Reshaping a nanobody against a DUF2283 protein

An aspartate sits on a strand near the start of our target, and its negatively charged side chain can accept hydrogen bonds or pair with a positive charge. The target is a DUF2283 domain-containing protein from Pseudonocardiaceae, or possibly one domain of it, and the binder is a nanobody. Every structure and binding outcome I describe was computed rather than measured.

The target sequence: MRIELDPKADAAYISLTGDELEPGRQTLDIPTPPDVAGSVVMDWKDGKLVGLEVLGASELLPPDFLARATNPGER

The starting nanobody: QVQLVESGGGLVQAGGSLRLSCAVSGRTVSSLAMGWFRQAPGKEREFVAGIIADSDSTYVADSAKGRFTISRDNAKNSVYLQMDSLKPEDTALYYCAAGNFSMRAYLTLPEYYDYWGQGTQVTVSS

Computed backbone of the complex, before any changes:
């Protein structure tokens, strides 16, 4: 499991495969609670959940979890 | 190198429709995040619609939801913006843009797009 954070965009990506994002992903939004200013997005490939993207990451994710993240492209 | 050429703009009456085209050269269109942005005089450039790289999912700004549709045609290496139920406030210079990213969060942020077209004018009369 890999966690990347772009603090400029306030976006986190949680990779469940450890691989780079592959072609042919289906990207689906998940409903969030009404008072939350952000979004969660699922990435699916070949019937498997391969990643989660969190928009508004500093608001939606616990700080201790975010502290484990690396910058995008640090692979 | 990657080049983007928009076409399909013009003058249309309110309630009418236009389809904008963006021909992509230098890269396979599906390998790029593709976005449509617009800028009216005296206003900031705003996101209209987009598709992230290596995904079939599309995204449309709230101001255009239900009226505009973005699509990608891999055979013609192009993206399209179908604009229906046009309003005078849709009048703007429309830009096609492309970026080397796969994150949904970047789709609405012009600074993450590396390639831009020259723009095509859309004018909606009352």
């Amino acid at each position: 499991m890999r966690i990347e954070l772009d603090p400029k965009a306030d976006a986190a990506y949680i990779s469940l495969t450890g691989d780079e994002l592959e072609p042919g992903r289906q990207t689906l939004d998940i409903p969030t609670p009404p008072d939350v200013a952000g979004s969660v997005v699922m990435d699916w490939k070949d019937g498997k959940l391969v990643g989660l993207e969190v928009l508004g990451a500093s608001e939606l994710l616990p700080p201790d979890f975010l502290a484990r993240a690396t910058n995008p492209g640090e692979r | 190198q990657v080049q983007l050429v928009e076409s399909g703009g013009g003058l249309v009456q309110a309630g009418g429709s236009l389809r904008l085209s963006c021909a992509v050269s230098g890269r396979t269109v599906s390998s790029l995040a593709m976005g449509w942005f617009r800028q009216a005089p005296g206003k900031e450039r705003e996101f209209v619609a987009g598709i992230i790289a290596d995904s079939d999912s599309t995204y449309v700004a709230d101001s255009a939801k239900g009226r505009f549709t973005i699509s990608r045609d891999n055979a013609k290496n192009s993206v399209y913006l179908q604009m229906d139920s046009l309003k005078p406030e849709d009048t703007a210079l429309y830009y096609c843009a492309a970026g080397n990213f796969s994150m949904r969060a970047y789709l609405t942020l012009p600074e993450y797009y590396d390639y831009w077209g020259q723009g095509t004018q859309v004018t909606v009369s009352s």

Numbering runs sequentially along each chain, without an antibody scheme. That aspartate is target Asp6, and at the start it was hydrogen bonded by Tyr106 and Tyr112 of the nanobody's CDR3 loop. CDR3 also lay against target Glu53 and Leu55, while CDR2 met the target from Pro23 to Thr27. Mutations are always in the nanobody, and each variant was built on the best design so far.

We began with Ile52Leu, Asp54Gly, Ser102Ala and Tyr106Val. Ile52 had packed on target Thr27, Asp54 had touched Pro23 and made backbone bonds with Gly24 and Arg25, Ser102 had grazed Leu21 and Arg25, and Tyr106 had bonded to Asp6. Judged against the start, the predicted hold was far looser. No reliable pose emerged. Valine cannot replace tyrosine's hydrogen bond, though any of the four could have been responsible.

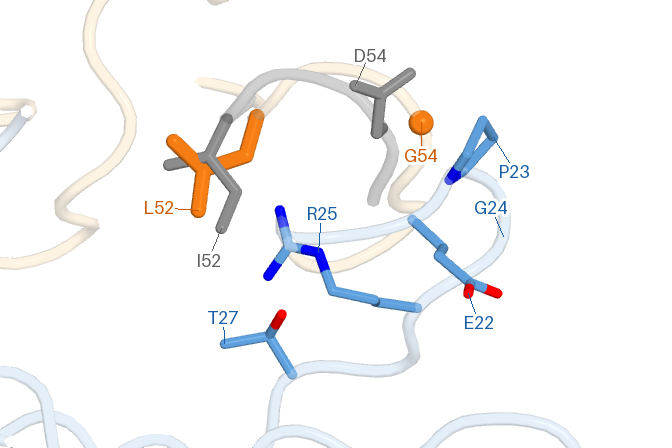
Asp54Gly and Ile52Leu overlaid on the starting pose near target Pro23, Arg25 and Thr27, with old side chains gray, new ones orange and target residues blue. The close-ups each come from a single predicted structure, whose polar contacts are dashed; the discussion ignores those that don't recur across predictions.

Next came Ile52Lys, Ser55Gly, Ser102Arg and Tyr106Phe, with Ser55 having hydrogen bonded to target Thr27. My read of the prediction was a large loss in affinity. The binder's position was uncertain. Two hydroxyl groups had gone and two positive charges had arrived near target Arg25, and I could not separate those effects.

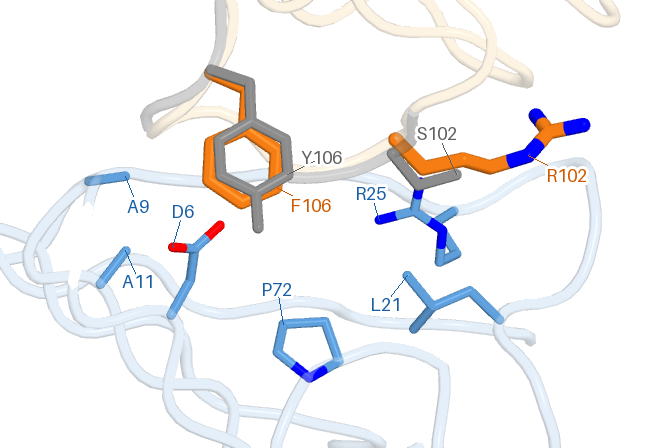
Ser102Arg and Tyr106Phe overlaid on the starting pose near target Asp6, Leu21 and Arg25.

Ser102Arg was then paired with Arg104Tyr in CDR3. Arg104 had packed on target Leu55 and bonded through its backbone to Glu53. In this mutant, predicted binding was greatly diminished. Without a dependable pose, I could only suspect repulsion between Arg102 and target Arg25, or a poor fit for the ring.

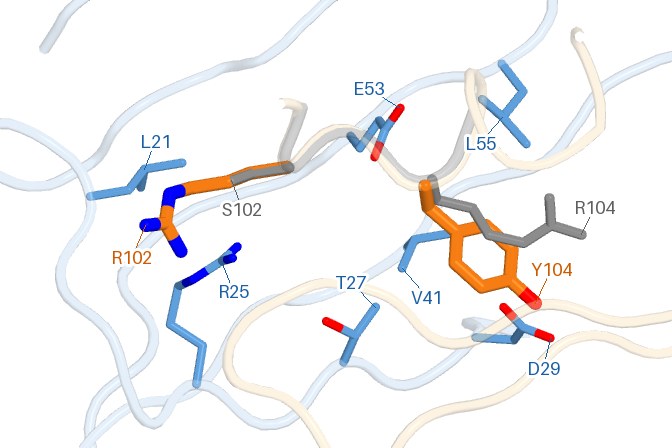
Arg104Tyr and Ser102Arg near target Arg25, Glu53 and Leu55.

Arg104Tyr was also tried by itself, at that same spot beside target Glu53 and Leu55. When introduced alone, it impaired predicted binding, though less severely. The pose was again unresolved. A rigid, neutral ring probably suited this acidic neighborhood less than a flexible cation, and the comparison suggested that Ser102Arg had added a cost of its own.

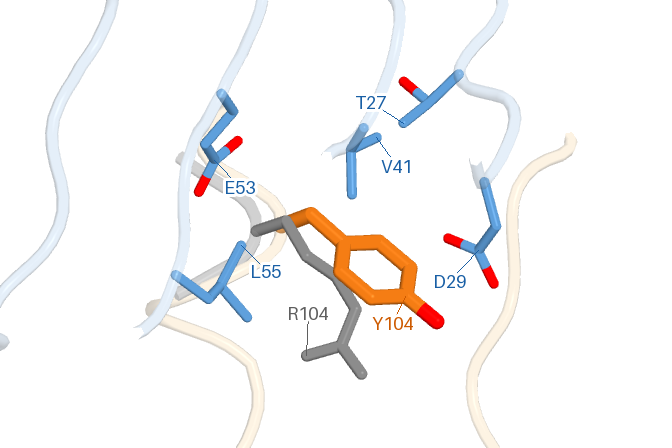
Arg104Tyr near target Asp29, Glu53 and Leu55.

Another variant combined Ile52Asn, Ser55His and Tyr59Arg in CDR2 with Tyr112Ser in CDR3. Ile52 and Ser55 had touched target Thr27, Tyr59 had brushed Thr27, Asp29 and Val41, and Tyr112 had bonded to Asp6. These left the nanobody a much weaker binder in the model. It found no convincing placement. Serine may have been too short to reach Asp6, but the contacts at Thr27 were being altered too.

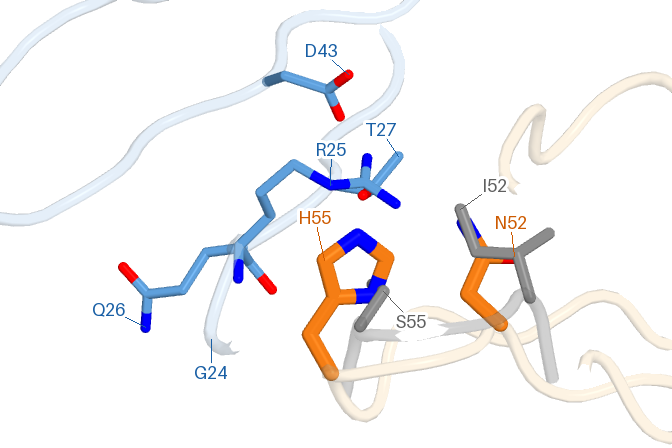
Ser55His and Ile52Asn overlaid on the starting pose near target Arg25, Gln26 and Thr27.

Asp54Ser and Tyr59Val shrank two CDR2 residues, one against the target's Pro23 to Arg25 loop and one lightly touching Thr27. Against the best design so far, the computed grip was far looser. No trustworthy complex formed. Asp54's hydrogen bonds had used its backbone, which serine retains, so the contacts offered no clear explanation.

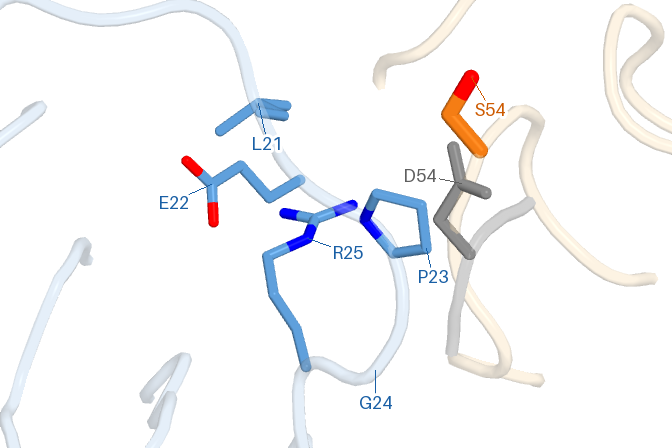
Asp54Ser near target Pro23, Gly24 and Arg25.

Ser55Gln and Tyr59Leu lengthened the serine bonded to target Thr27 and replaced the tyrosine grazing it. I read the prediction as a steep fall in affinity. The pose was indeterminate. Glutamine may have overshot a short hydrogen bond, or the ring at 59 may have mattered more than its light contacts implied.

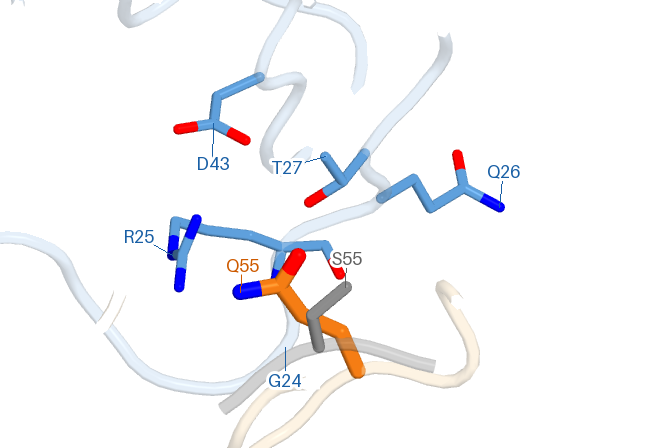
Ser55Gln overlaid on the starting pose near target Arg25, Gln26 and Thr27.

Then came Ser55Thr, Arg104Pro, Tyr106His and Tyr112Val, replacing residues that had bonded to target Thr27, Glu53 and, for both tyrosines, Asp6. This mutant's modelled binding was diminished. There was no firm pose to inspect. Proline lacks a backbone amide hydrogen and restricts a loop's shape, so it may have disturbed the pairing with Glu53, among other possibilities.

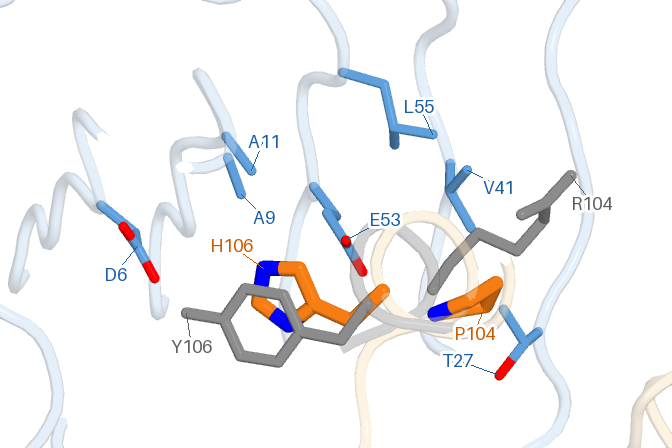
Tyr106His and Arg104Pro overlaid on the starting pose near target Asp6, Glu53 and Leu55.

Tyr112Met changed just one of the two tyrosines bonded to target Asp6. Once introduced, it severely impaired predicted binding. The model could not place the nanobody reliably. Methionine has no hydroxyl to offer a carboxylate, so the lost hydrogen bond was a likely cause, perhaps along with the ring's support for CDR3.

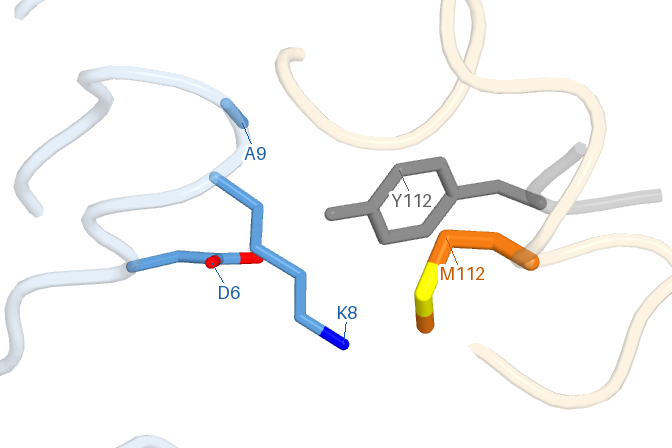
Tyr112Met near target Asp6, Lys8 and Ala9.

Glu111Ile replaced a CDR3 residue that only skimmed target Lys8. It left the nanobody a weaker predicted binder. The pose was uncertain, but even a loose attraction between glutamate and lysine might have helped, and isoleucine offers none.

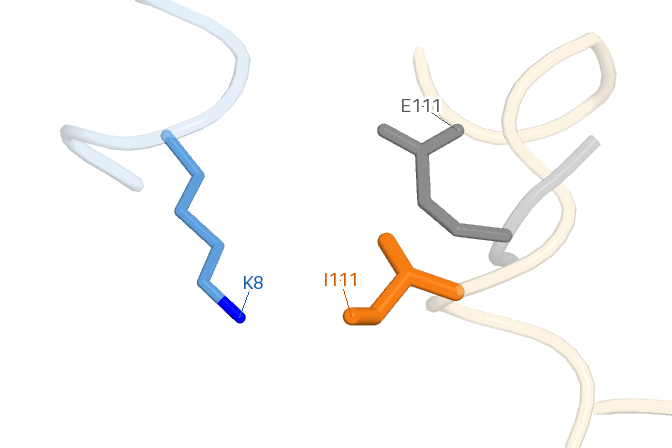
Glu111Ile near target Lys8.

Ser102Leu enlarged the CDR3 serine that had been grazing target Leu21 and Arg25. Compared with the best design so far, the predicted hold was far firmer. Leu102 packed on target Leu21, Glu22 and Pro23, and its backbone bonded to Arg25. Nanobody Met103 now touched Leu21, and Arg104 gained packing on Thr27 and a salt bridge with Asp29. CDR2 gave up its Ile52 contact and two backbone bonds to Arg25. Leucine probably covered a nonpolar patch that serine was too small and polar to use. We carried it forward.

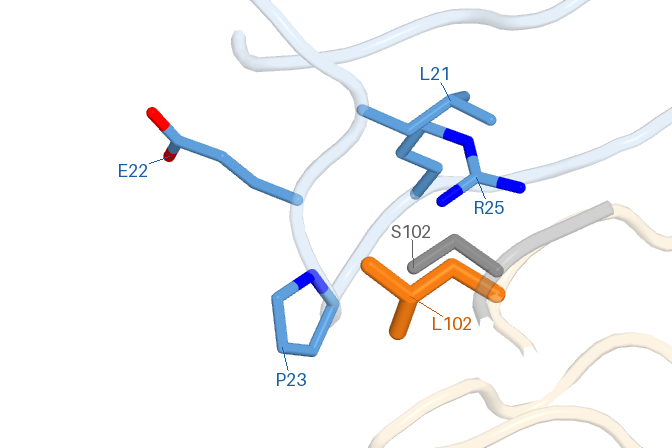
Ser102Leu near target Leu21, Glu22, Pro23 and Arg25.

On that background came Ser55Asp and Leu109Glu. Ser55 now bonded to the backbone of target Arg25, and Leu109, in CDR3, lightly touched Ala9 and Leu55. My reading of the model was a major loss of affinity. No clear pose survived. Two more negative charges may have been unwelcome against an already acidic site.

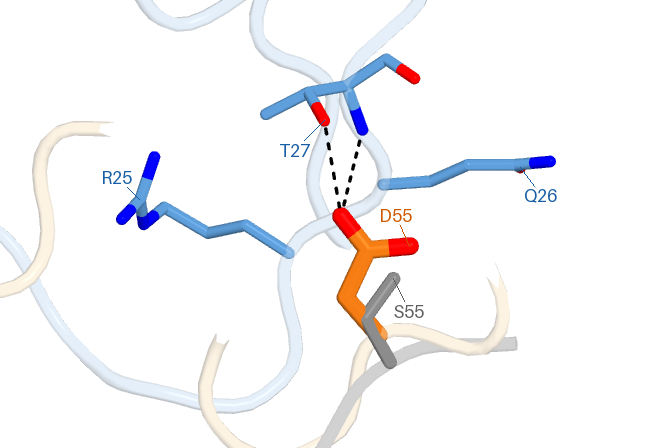
Ser55Asp near target Arg25, Gln26 and Thr27.

Arg104Tyr returned alongside Ala105Tyr. Both original residues had made backbone bonds to target Glu53, and Arg104 had also paired with Asp29 and packed on Thr27 and Val41. The mutant's predicted binding was sharply diminished. Its placement was unreliable. Tyrosine could not keep the salt bridge, and two adjacent rings may have crowded the target strand.

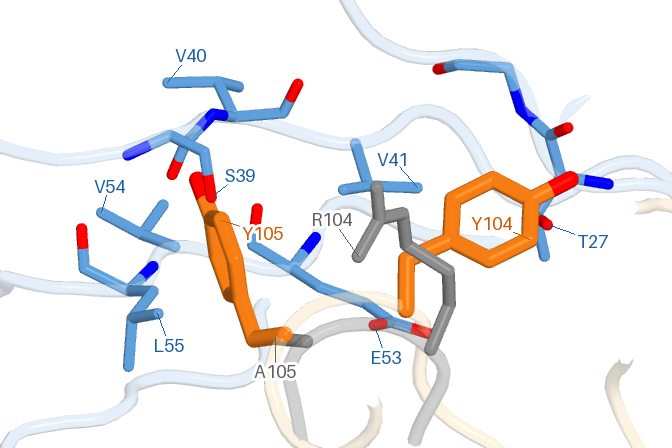
Arg104Tyr and Ala105Tyr overlaid on the earlier pose near target Thr27, Val41, Glu53 and Leu55.

The next variant carried Ser55Gly, Leu102Tyr, Met103Phe and Ala105Ser. Ser55 had bonded to target Arg25, Leu102 had covered Leu21 to Pro23, Met103 had packed on Tyr13, Leu21 and Glu53, and Ala105 had bonded to Glu53. Introduced together, they badly impaired computed binding. No pose was convincing. Tyrosine may have fitted leucine's patch poorly, though no single mutation could be blamed.

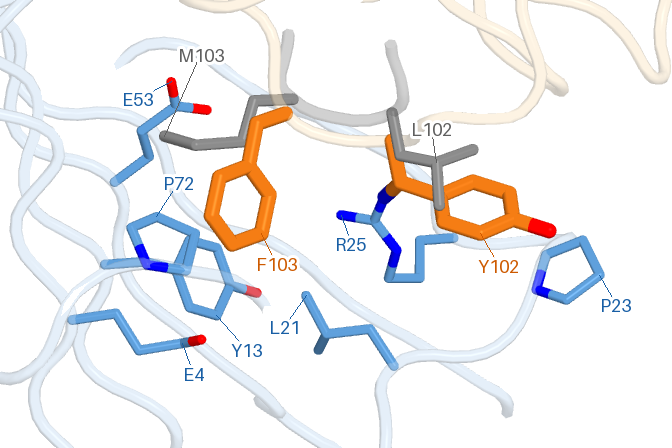
Met103Phe and Leu102Tyr near target Tyr13, Leu21, Pro23 and Glu53.

Then we had Ser57Asn and Tyr59Phe in CDR2, with Arg104Lys and Tyr106Arg in CDR3. Ser57 had bonded to target Gln26, Tyr59 to Thr27, Arg104 to Asp29 and Glu53, and Tyr106 to Asp6. These left the nanobody a stronger predicted binder. The pose shifted. Arg106 formed a salt bridge with target Asp6 and bonded to the backbone of Gly73, Glu74 and Arg75, while Leu102 gained a backbone bond with Arg75. Lys104 kept the links to Asp29 and Glu53. Asn57 bonded to both Asp29 and the Thr27 backbone, and Phe59 just brushed Leu55. Better charge pairing and a hold on the target's tail were plausible reasons, but the credit belonged to the set, and all four were kept.

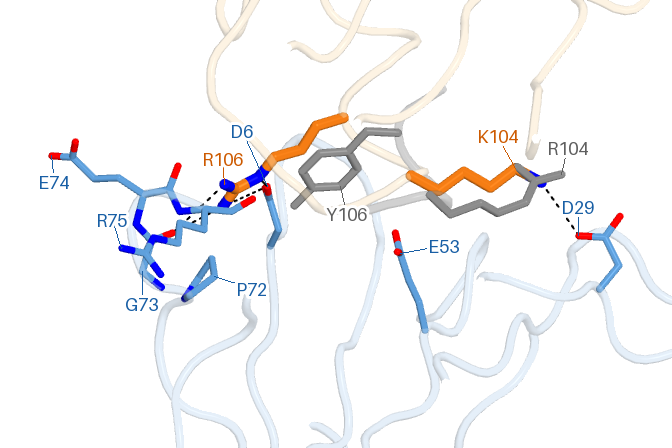
Arg104Lys and Tyr106Arg near target Asp6, Asp29, Glu53 and Arg75.

Ser55Gly was next combined with Met103Trp. Ser55 by now hardly touched target Arg25 and Thr27, while Met103 packed on Ala11, Tyr13, Glu53 and Arg75, with a backbone bond to the last. Measured against the best design so far, the predicted hold was firmer. Gly55 made no lasting contact, but Trp103 spread across target Glu4, Asp6, Ala11, Ala12, Tyr13 and Pro72. The small alanines probably left room for its broad ring, although glycine could also have helped by relaxing CDR2. Both were carried forward.

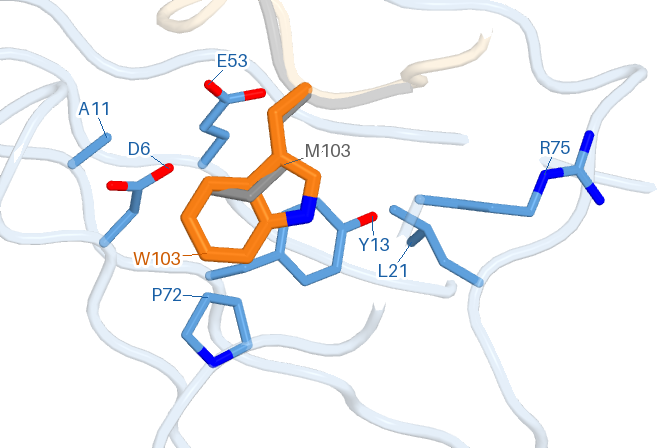
Met103Trp near target Asp6, Ala11, Tyr13 and Pro72.

Phe101Thr, Ala105Leu, Arg106Tyr and Tyr112Phe all fell in CDR3. Phe101 had grazed target Arg75, Ala105 had lain against Glu53 and Leu55, and Arg106 and Tyr112 had both engaged Asp6. I took the prediction as a large drop in affinity. The complex had no dependable pose. Asp6 was denied both a charged partner and the hydroxyl at 112, and leucine may have been too bulky at 105.

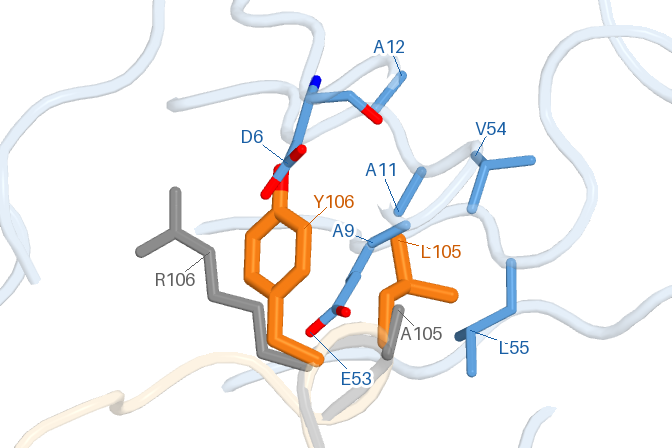
Arg106Tyr and Ala105Leu overlaid on the earlier pose near target Asp6, Glu53 and Leu55.

Asn57Ser, Lys104Arg and Arg106Tyr restored three starting residues, and came with Asn100Gln in CDR3. Asn57 had bonded to target Thr27 and Asp29, Lys104 had paired with Asp29, Arg106 had held Asp6 and Arg75, and Asn100 had skimmed Arg75. This mutant's predicted binding was greatly diminished. Arg104 kept the salt bridge, but Ser57 lost the bond to Asp29 and Gln100 made no stable contact. Tyr106 still bonded to Asp6, without the charge pairing or the link to Arg75. Some packing by Ile52, Phe59 and Leu102 also went. The losses at 57 and 106 seemed the likeliest causes, though neither was isolated.

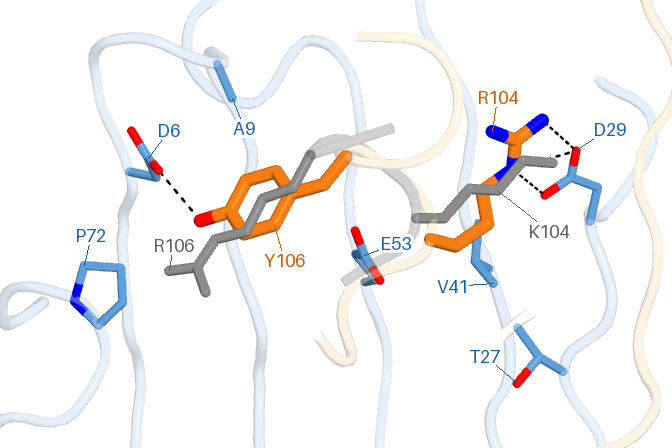
Lys104Arg and Arg106Tyr near target Asp6, Asp29 and Glu53.

The best design overall therefore carried Ser55Gly, Ser57Asn, Tyr59Phe, Ser102Leu, Met103Trp, Arg104Lys and Tyr106Arg. Its predicted binding was far better than the start's, and its interface was modelled with confidence.

Its sequence: QVQLVESGGGLVQAGGSLRLSCAVSGRTVSSLAMGWFRQAPGKEREFVAGIIADGDNTFVADSAKGRFTISRDNAKNSVYLQMDSLKPEDTALYYCAAGNFLWKARLTLPEYYDYWGQGTQVTVSS

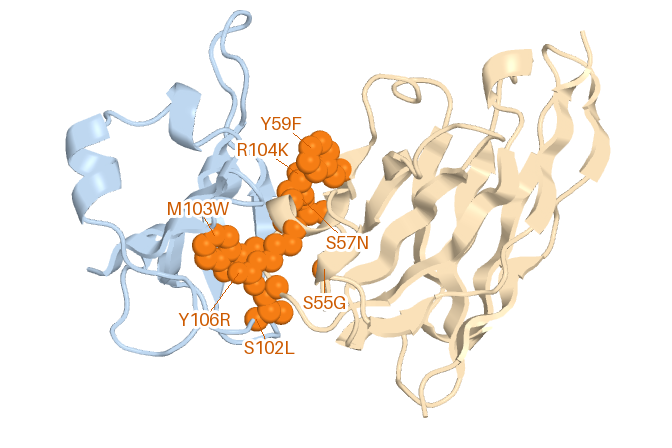
The final complex, with the target pale blue, the nanobody pale orange and side chains that differ from the start shown as orange spheres.

So what did this target want? The predictions favored an interface carried mainly by CDR3. They favored leucine at nanobody position 102, on the target's Leu21 to Pro23 patch, which was the one gain traced to a single mutation. As parts of combined changes, they favored tryptophan at 103 over target Ala11 and Tyr13, lysine at 104 facing Asp29, and arginine at 106 linking Asp6 to the tail. Alanine stayed at 105, where the backbone joined that of 104 in bonding to Glu53, and Tyr112 gave Asp6 a second partner. In CDR2, the preferred design had asparagine at 57 bridging target Thr27 and Asp29, with Ile52, Asp54 and Phe59 adding packing.

The predictions argued against tyrosine at 104, methionine at 112 and isoleucine in place of Glu111. Less directly, they discouraged arginine at 102, bulk at 105 and added acids at 55 and 109. What they favored was close nonpolar packing in the middle, with positive charges and hydrogen bond donors meeting the target's two aspartates on either side.